# Antibody Fv against a DUF3224 domain protein: mutation walkthrough

The target is a DUF3224 domain-containing protein from Thermosporothrix; the sequence below may be only one domain of it.

Target sequence: MGKRCTSNFKVISWEPQPYDEPEKGATLYRTDLKKVFSGALEAESTVCMLSCESEDGKGYVATERITGRLGERFGSFVVQHGGAMEGDKLVETFGYIVPGSGTDELRGLKGRCSFEHTEQAALFHLDYEFEA

The binder is an antibody Fv, a heavy-chain variable domain paired with a light-chain one. Residues are numbered sequentially along each chain, not by an antibody scheme.

Starting design: VH: EVQLVESGGGLVQPGGSLRLSCAASGYTITYSYIHWVRQAPGKGLEWVGYNIPIYDYSNYNEKFKGRFTISSDKSKNTAYLQMNSLRAEDTAVYYCSRQWILSPVDYWGQGTLVTVSS VL: DIQMTQSPSSLSASVGDRVTITCRASQAIGRQLAWYQQKPGKAPKLLIYSASKLYTGVPSRFSGSGSGTDFTLTISSLQPEDFATYYCQEYSRNKYTFGQGTKVEIK

Backbone model:
Amino acid sequence: MGKRCTSNFKVISWEPQPYDEPEKGATLYRTDLKKVFSGALEAESTVCMLSCESEDGKGYVATERITGRLGERFGSFVVQHGGAMEGDKLVETFGYIVPGSGTDELRGLKGRCSFEHTEQAALFHLDYEFEA
Amino acid sequence: EVQLVESGGGLVQPGGSLRLSCAASGYTITYSYIHWVRQAPGKGLEWVGYNIPIYDYSNYNEKFKGRFTISSDKSKNTAYLQMNSLRAEDTAVYYCSRQWILSPVDYWGQGTLVTVSS
Amino acid sequence: DIQMTQSPSSLSASVGDRVTITCRASQAIGRQLAWYQQKPGKAPKLLIYSASKLYTGVPSRFSGSGSGTDFTLTISSLQPEDFATYYCQEYSRNKYTFGQGTKVEIK
């Protein structure tokens, strides 16, 4: 019943803004960015990312609206995802399709997602199904 | 530890092209920004642009858009500055530098000299 | 784009002097400002980030202050190794701007 697809993506805009600048501790940033996906997903997205970055580690969470074509279905959906690093080491990741966020032909879409960065590509993995 | 080594500088004619390399060691460039900053003889520092390897995204000082391209190759842990349509005023030492967080750059290479002259 | 103006362009000072360098941004940049030191023939080195945070290994005689548009680098007691050119740099947005630099020379 469930399907898995993989797409390439590329960031096409990157707009960081600080929103919490304490004298002690890491600055918190909101970054607005946009992506383009190709492959199984032919789409664009807008992302609101919240991050905390320090010399010892980094963390982020994001809400991302993806609009376009998944296979033969057109519509939009929202994913929420995040990750954390200690130094250069990735120690935590998560990603999911926000329930109820699918529109048009993507209505009922649910599942999980992940982002993978290899030496050759930036990849988006989607494990999904549609509620009947 | 963290080291950045620029290479590829030299003498080039006006209108020519040159590609600079910034080889990183002691860390993985994937989760950082790599900046290029130049300094003309006797002048101050001028930001050229950066690449974010994990996002395959580059941004530039508007002055250089269209002529300069910044990229990276995660498999070689190396960043690049491709310079086209070079002019005499592009003569400078070109530095690469690392930005580990959304903050200032913290490590710099030694620089590589580019001379644009007839 | 943001313009960064440093003051003064150069100064002469003696060992032991208190030195103050200022940097003004053309629009508000919060605390997203760094200070660098550069000696002749060398790459710049980071001294201060986030306007006032001392980078690891930097002597405590260096300090920074300010927010918004006006920023100051202070060297409380100038040492022989502090004769150099100092640059401010903003990193508040997706583009970056250096000040024109301040040369600190021996009197």

The site combines strands and loops. Strand residues Val11, Ile12, Trp14, Pro16, Pro18, Tyr29 and Met85 give it a greasy, partly aromatic surface. Acidic residues, including Glu21, Glu23, Glu53, Glu55, Asp88 and Glu119, lie among and around them, with Lys58 and His117 also in reach. In the starting model the heavy chain covers the strands and Glu53 to Lys58, while the light chain reaches Glu15, Pro18 and the loop from Glu21 to Gly25.

Everything here is computed, not measured: the structures are predicted, and each mutation is judged by how its modelled interface scores. Each step changes the reference, meaning the best design so far.

## 1. Serine in place of heavy-chain Thr28

Thr28 sits in CDR-H1, at the rim of the interface, where it only just reaches the target's Asp88. The mutation trims the side chain but keeps its hydroxyl.

After this change, the binder is predicted to hold the target about as tightly as the reference does, so Thr28 stays. In the model, the backbone of Ser28 hydrogen-bonds to Asp88. That extra contact brings no predicted gain, perhaps because this edge contributes little.

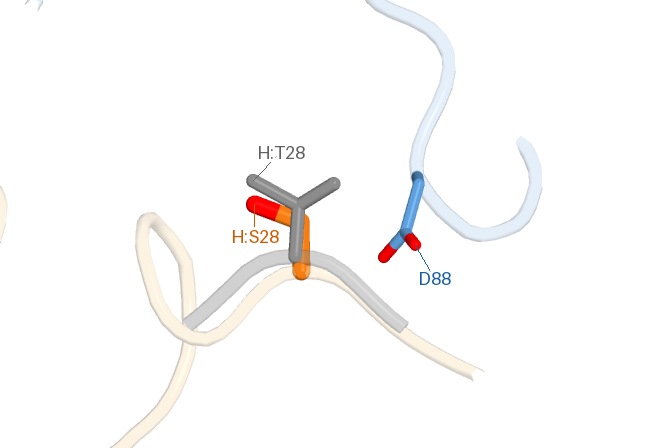
Serine (orange) in place of heavy-chain Thr28 (gray), with the target's Asp88 in blue. In every panel, a dashed line is a polar contact in that particular model; the description keeps to bonds found in a majority of the models.

## 2. Asparagine in place of heavy-chain Thr28

The same rim position now receives a larger, polar amide. Thr28 in the reference still makes only slight contact with Asp88.

With asparagine here, predicted binding holds steady, and the reference is unchanged. Asn28 touches Asp88 as lightly as threonine did. Elsewhere, light-chain Gln32 loses its hydrogen bond to the target's Glu21. An uncharged polar side chain seems to be tolerated at this edge without adding much.

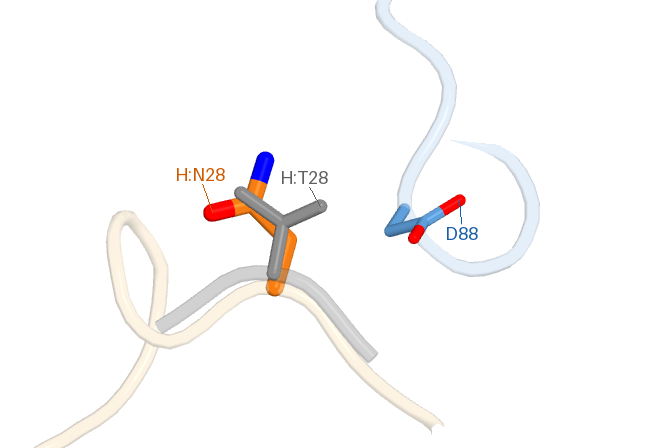
Asparagine in place of heavy-chain Thr28, beside the target's Asp88.

## 3. Proline in place of heavy-chain Leu102

Leu102 lies in CDR-H3. Its side chain packs against the target's Pro16, Tyr29 and Glu53, and its backbone hydrogen-bonds to Tyr29 and Glu53. Proline is more compact and restricts the backbone.

Proline 102 against the reference: predicted to be stronger. It is carried forward. Pro102 still packs on Tyr29 and Glu53, but the contact with Pro16 and the backbone hydrogen bonds are gone. The contacts therefore don't explain the gain; a stiffer loop is one possibility, though the model doesn't establish it.

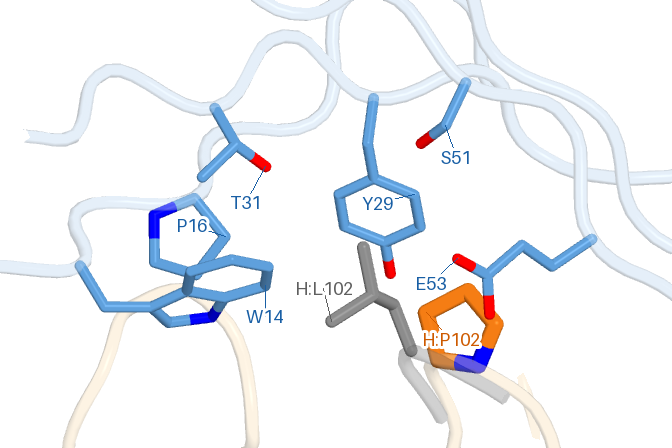
Proline in place of heavy-chain Leu102, with the target's Trp14, Pro16, Tyr29, Thr31, Ser51 and Glu53.

## 4. Tryptophan in place of heavy-chain Tyr31, with lysine in place of light-chain Arg31

Heavy-chain Tyr31, in CDR-H1, packs on the target's Met85, and its backbone hydrogen-bonds to Lys58. Light-chain Arg31, in CDR-L1, hydrogen-bonds with Glu21, packs on Glu21 and Glu23, and forms a salt bridge with Glu23.

The predicted verdict on the double mutant is inconsequential, and neither mutation is kept. Trp31 retains the tyrosine's contacts and adds a hydrogen bond to the backbone of Asp88. Lys31 keeps the positive charge but loses the salt bridge, leaving only a light touch on Glu21. Gains on one chain may offset losses on the other, but the pair can't be separated.

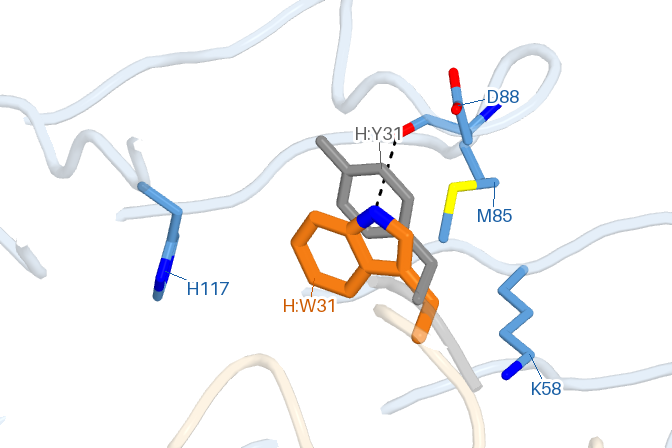
Tryptophan in place of heavy-chain Tyr31, with the target's Lys58, Met85, Asp88 and His117.

## 5. Glutamate in place of heavy-chain Trp100, with lysine in place of light-chain Asn94

Trp100, in CDR-H3, packs on the target's Glu55, Lys58, Gly87 and Asp88. Its side chain hydrogen-bonds to the backbone of Glu55, and its own backbone bonds to Lys58. Light-chain Asn94, in CDR-L3, hydrogen-bonds to Glu15 and to the backbone of Trp14.

After these two changes, the binder is predicted to hold the target far more loosely than the reference does, and both are dropped. Glu100 has no lasting contact with the target, while Lys94 gains a salt bridge with Glu15. The likely trouble is an acid placed near Glu55 and Asp88 where a large aromatic had been, though the paired mutation prevents a firm assignment.

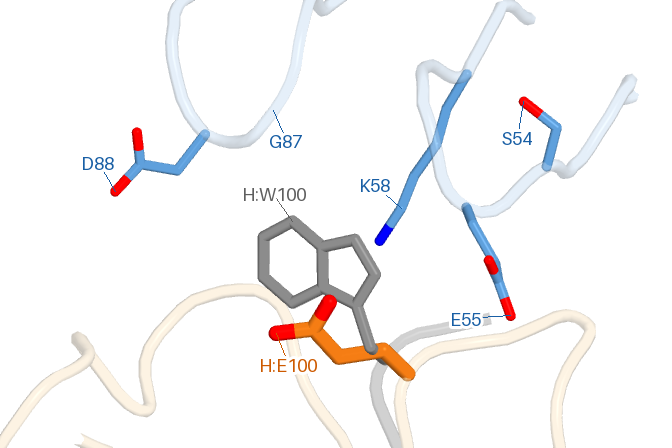
Glutamate in place of heavy-chain Trp100, with the target's Ser54, Glu55, Lys58, Gly87 and Asp88.

## 6. Proline in place of heavy-chain Ile52

Ile52 is a CDR-H2 residue whose greasy side chain rests against the target's Trp14.

With proline at this position, binding is predicted to weaken severely, so Ile52 remains. Pro52 makes no steady contact with the target. Losing a hydrophobic partner for Trp14 is the most direct explanation the model offers.

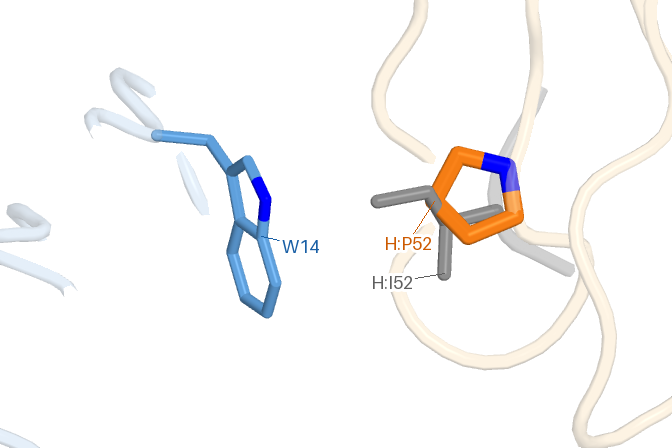
Proline in place of heavy-chain Ile52, facing the target's Trp14.

## 7. Aspartate in place of heavy-chain Tyr57

Tyr57, also in CDR-H2, lies across the target's Val11, Ile12, Ser13 and Trp14. Aspartate is much smaller and carries a negative charge.

Aspartate 57 against the reference: predicted to be much weaker. Tyr57 is retained. The model can't place the new side chain reliably, so its contacts shouldn't be read closely. Still, a small charged group is a poor substitute for an aromatic ring on this largely hydrophobic strand.

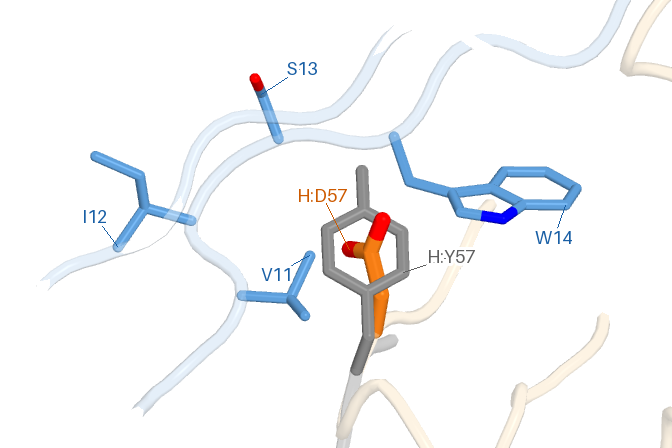
Aspartate in place of heavy-chain Tyr57, with the target's Val11, Ile12, Ser13 and Trp14.

## 8. Threonine in place of heavy-chain Ile101, with lysine in place of heavy-chain Pro104

Both residues belong to CDR-H3. Ile101 packs on the target's Ser54 and Glu55, whereas Pro104 has no steady contact.

The predicted verdict on this pair is beneficial, and both mutations join the reference. Thr101 packs on Glu53, Ser54 and Glu55, and Lys104 forms a salt bridge with Glu55. On the light chain, Lys53 gains a hydrogen bond to the backbone of Glu23 as Arg31 loses its salt bridge there. Polar and positive side chains plausibly suit this acidic stretch better, but the step doesn't show which mutation matters more.

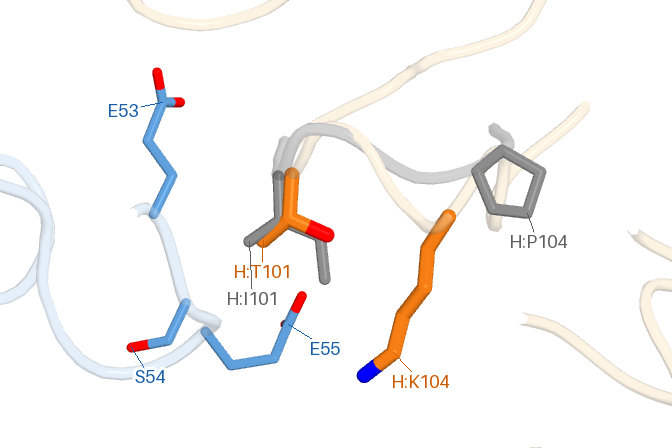
Threonine in place of heavy-chain Ile101 and lysine in place of heavy-chain Pro104, with the target's Glu53, Ser54 and Glu55.

## 9. Alanine in place of light-chain Ser92

Ser92 is in CDR-L3, only grazing the target's Pro16 and Pro18. Alanine removes its hydroxyl.

After the swap, the binder is expected to hold on about as tightly as the reference does, and Ser92 stays. Ala92 has the same faint contacts, plus a similar one with Tyr29. The hydroxyl had no modelled bond to the target, which fits the flat result.

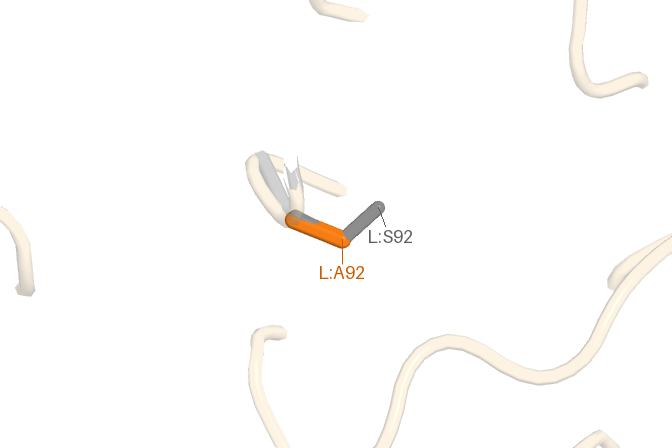
Alanine in place of light-chain Ser92, with no target residue close enough to be drawn.

## 10. Histidine in place of heavy-chain Tyr50, with tryptophan in place of heavy-chain Tyr55

These are both CDR-H2 positions. Tyr50 makes slight contact with the target's Trp14, while Tyr55 packs on Val11, Trp14 and His117.

With both changes, predicted binding weakens, and neither is kept. His50 now packs on Trp14. Trp55 leaves Trp14 and spreads over the target's Leu33 and Met49 while staying on Val11 and His117. Heavy-chain Tyr33 also loses its hydrogen bond to Trp14, though it now packs there. That lost bond may contribute, but the contacts give no clear account, nor do they show which mutation is responsible.

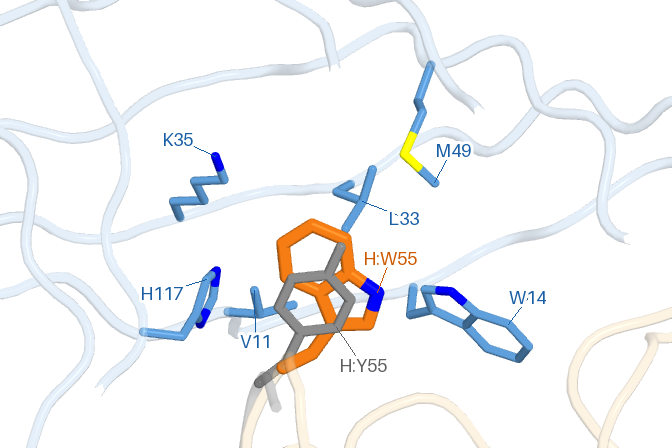
Tryptophan in place of heavy-chain Tyr55, with the target's Val11, Trp14, Leu33, Lys35, Met49 and His117.

## 11. Aspartate in place of heavy-chain Ser103, with alanine in place of light-chain Arg31

Ser103, in CDR-H3, has no steady contact with the target. Light-chain Arg31 now keeps only a backbone hydrogen bond to Glu21.

The double mutant against the reference: predicted to be stronger. Both mutations are carried forward. Asp103 and Ala31 themselves make only faint contacts. Around them, heavy-chain Arg98 takes over the salt bridge to Glu55 from Lys104, and Trp100 hydrogen-bonds to the backbone of Ser54 and packs on Met85. Light-chain Gln32 loses its bond to Glu21. The gain may come from this rearranged CDR-H3, but neither mutation can be credited alone.

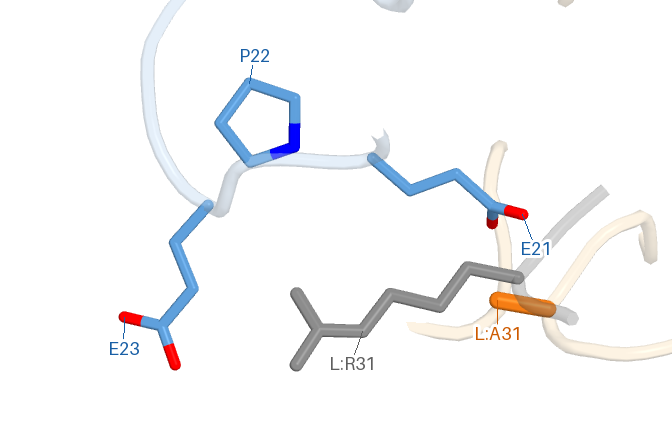
Alanine in place of light-chain Arg31, with the target's Glu21, Pro22 and Glu23.

## 12. Leucine in place of heavy-chain Tyr33, with isoleucine in place of heavy-chain Tyr57

Tyr33, in CDR-H1, hydrogen-bonds to the target's Trp14. Tyr57, in CDR-H2, still covers Val11, Ile12, Ser13 and Trp14.

The predicted verdict on this pair is detrimental, so both tyrosines stay. Leu33 packs on Trp14 but can't replace the hydrogen bond, and Ile57 touches only Val11 and Ser13. New contacts to the target's Leu33 and Lys10 don't make up the difference. Greasy side chains without a ring or hydroxyl seem to be poorer partners here, although the two effects are not separated.

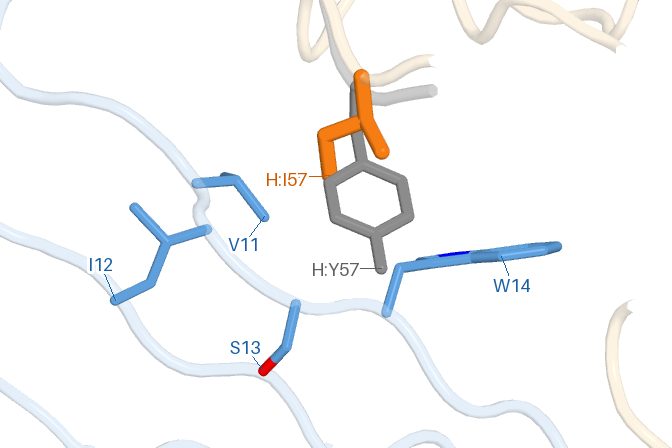
Isoleucine in place of heavy-chain Tyr57, with the target's Val11, Ile12, Ser13 and Trp14.

## 13. Methionine in place of heavy-chain Thr28

The CDR-H1 rim position returns, this time with a long, nonpolar side chain. In the current reference, Thr28 hydrogen-bonds to the target's Asp88.

After this mutation, the binder is predicted to grip about as tightly as the reference does, and threonine is retained. Met28 packs on Asp88 and hydrogen-bonds to it through its backbone. The edge apparently accepts a change in polarity as well as size.

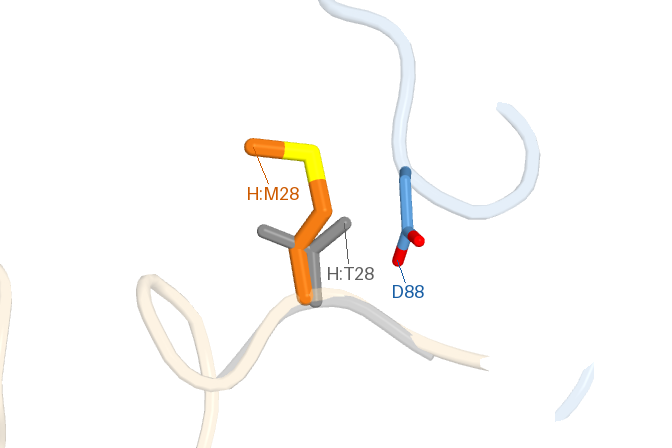
Methionine in place of heavy-chain Thr28, beside the target's Asp88.

## 14. Valine in place of heavy-chain Ile54

Ile54, in CDR-H2, packs on the target's His117 and hydrogen-bonds to it through its backbone. Valine is slightly smaller but equally nonpolar.

With valine in place, binding is predicted to hold steady, and Ile54 remains. Both contacts with His117 persist, consistent with one small hydrophobic residue standing in for another.

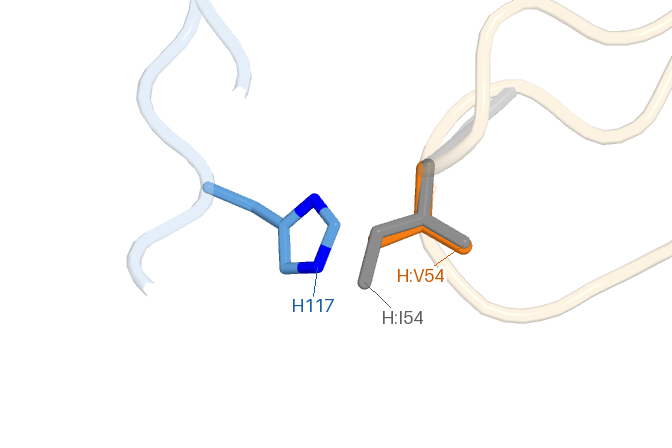
Valine in place of heavy-chain Ile54, with the target's His117.

## Final design

The best design overall is the reference set at step 11. It carries Thr101, Pro102, Asp103 and Lys104 on the heavy chain and Ala31 on the light chain, and is predicted to bind far better than the starting design.

Final design: VH: EVQLVESGGGLVQPGGSLRLSCAASGYTITYSYIHWVRQAPGKGLEWVGYNIPIYDYSNYNEKFKGRFTISSDKSKNTAYLQMNSLRAEDTAVYYCSRQWTPDKVDYWGQGTLVTVSS VL: DIQMTQSPSSLSASVGDRVTITCRASQAIGAQLAWYQQKPGKAPKLLIYSASKLYTGVPSRFSGSGSGTDFTLTISSLQPEDFATYYCQEYSRNKYTFGQGTKVEIK

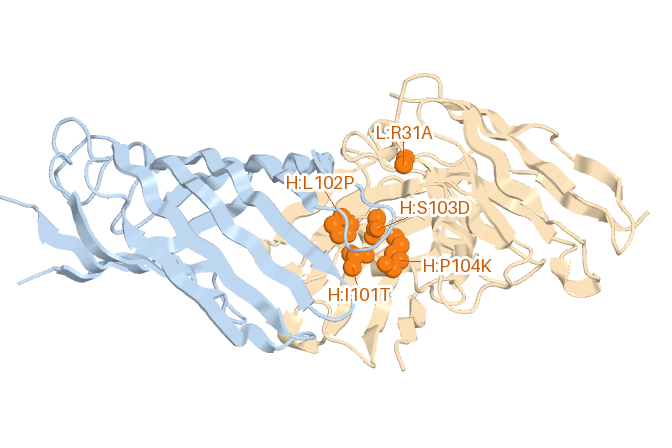
The whole final complex, with the target in pale blue, the binder in pale orange and the side chains that differ from the start as orange spheres.

## What this target wants from a binder

The predictions favor a heavy chain that fits closely around Trp14 and its strand. Ile52 supplies a hydrophobic contact that proline doesn't replace. At position 57, tyrosine's broad aromatic surface is favored: aspartate is much worse, and isoleucine is part of a weaker pair. Tyr33 and Tyr55 are also best left alone, with less certainty, since each was changed only alongside another residue.

In CDR-H3, Trp100 covers the area around Glu55, Lys58 and Asp88, and an acid in its place is probably best avoided. Pro102 is favored over leucine on its own evidence, even though the contacts don't explain why. Nearby, Thr101 and Lys104 help as a pair. Positive charge suits Glu55, supplied in the final model by Arg98, while heavy-chain Asp106 remains an unfavorable like charge close by.

The rim is more forgiving. Position 28 accepts small, polar or nonpolar side chains, light-chain position 92 accepts alanine, and position 54 accepts valine. Light-chain Arg31 appears dispensable in the final setting, though its removal was tested only together with Asp103. Changes at these edges are predicted to matter less than preserving the aromatic and hydrophobic core.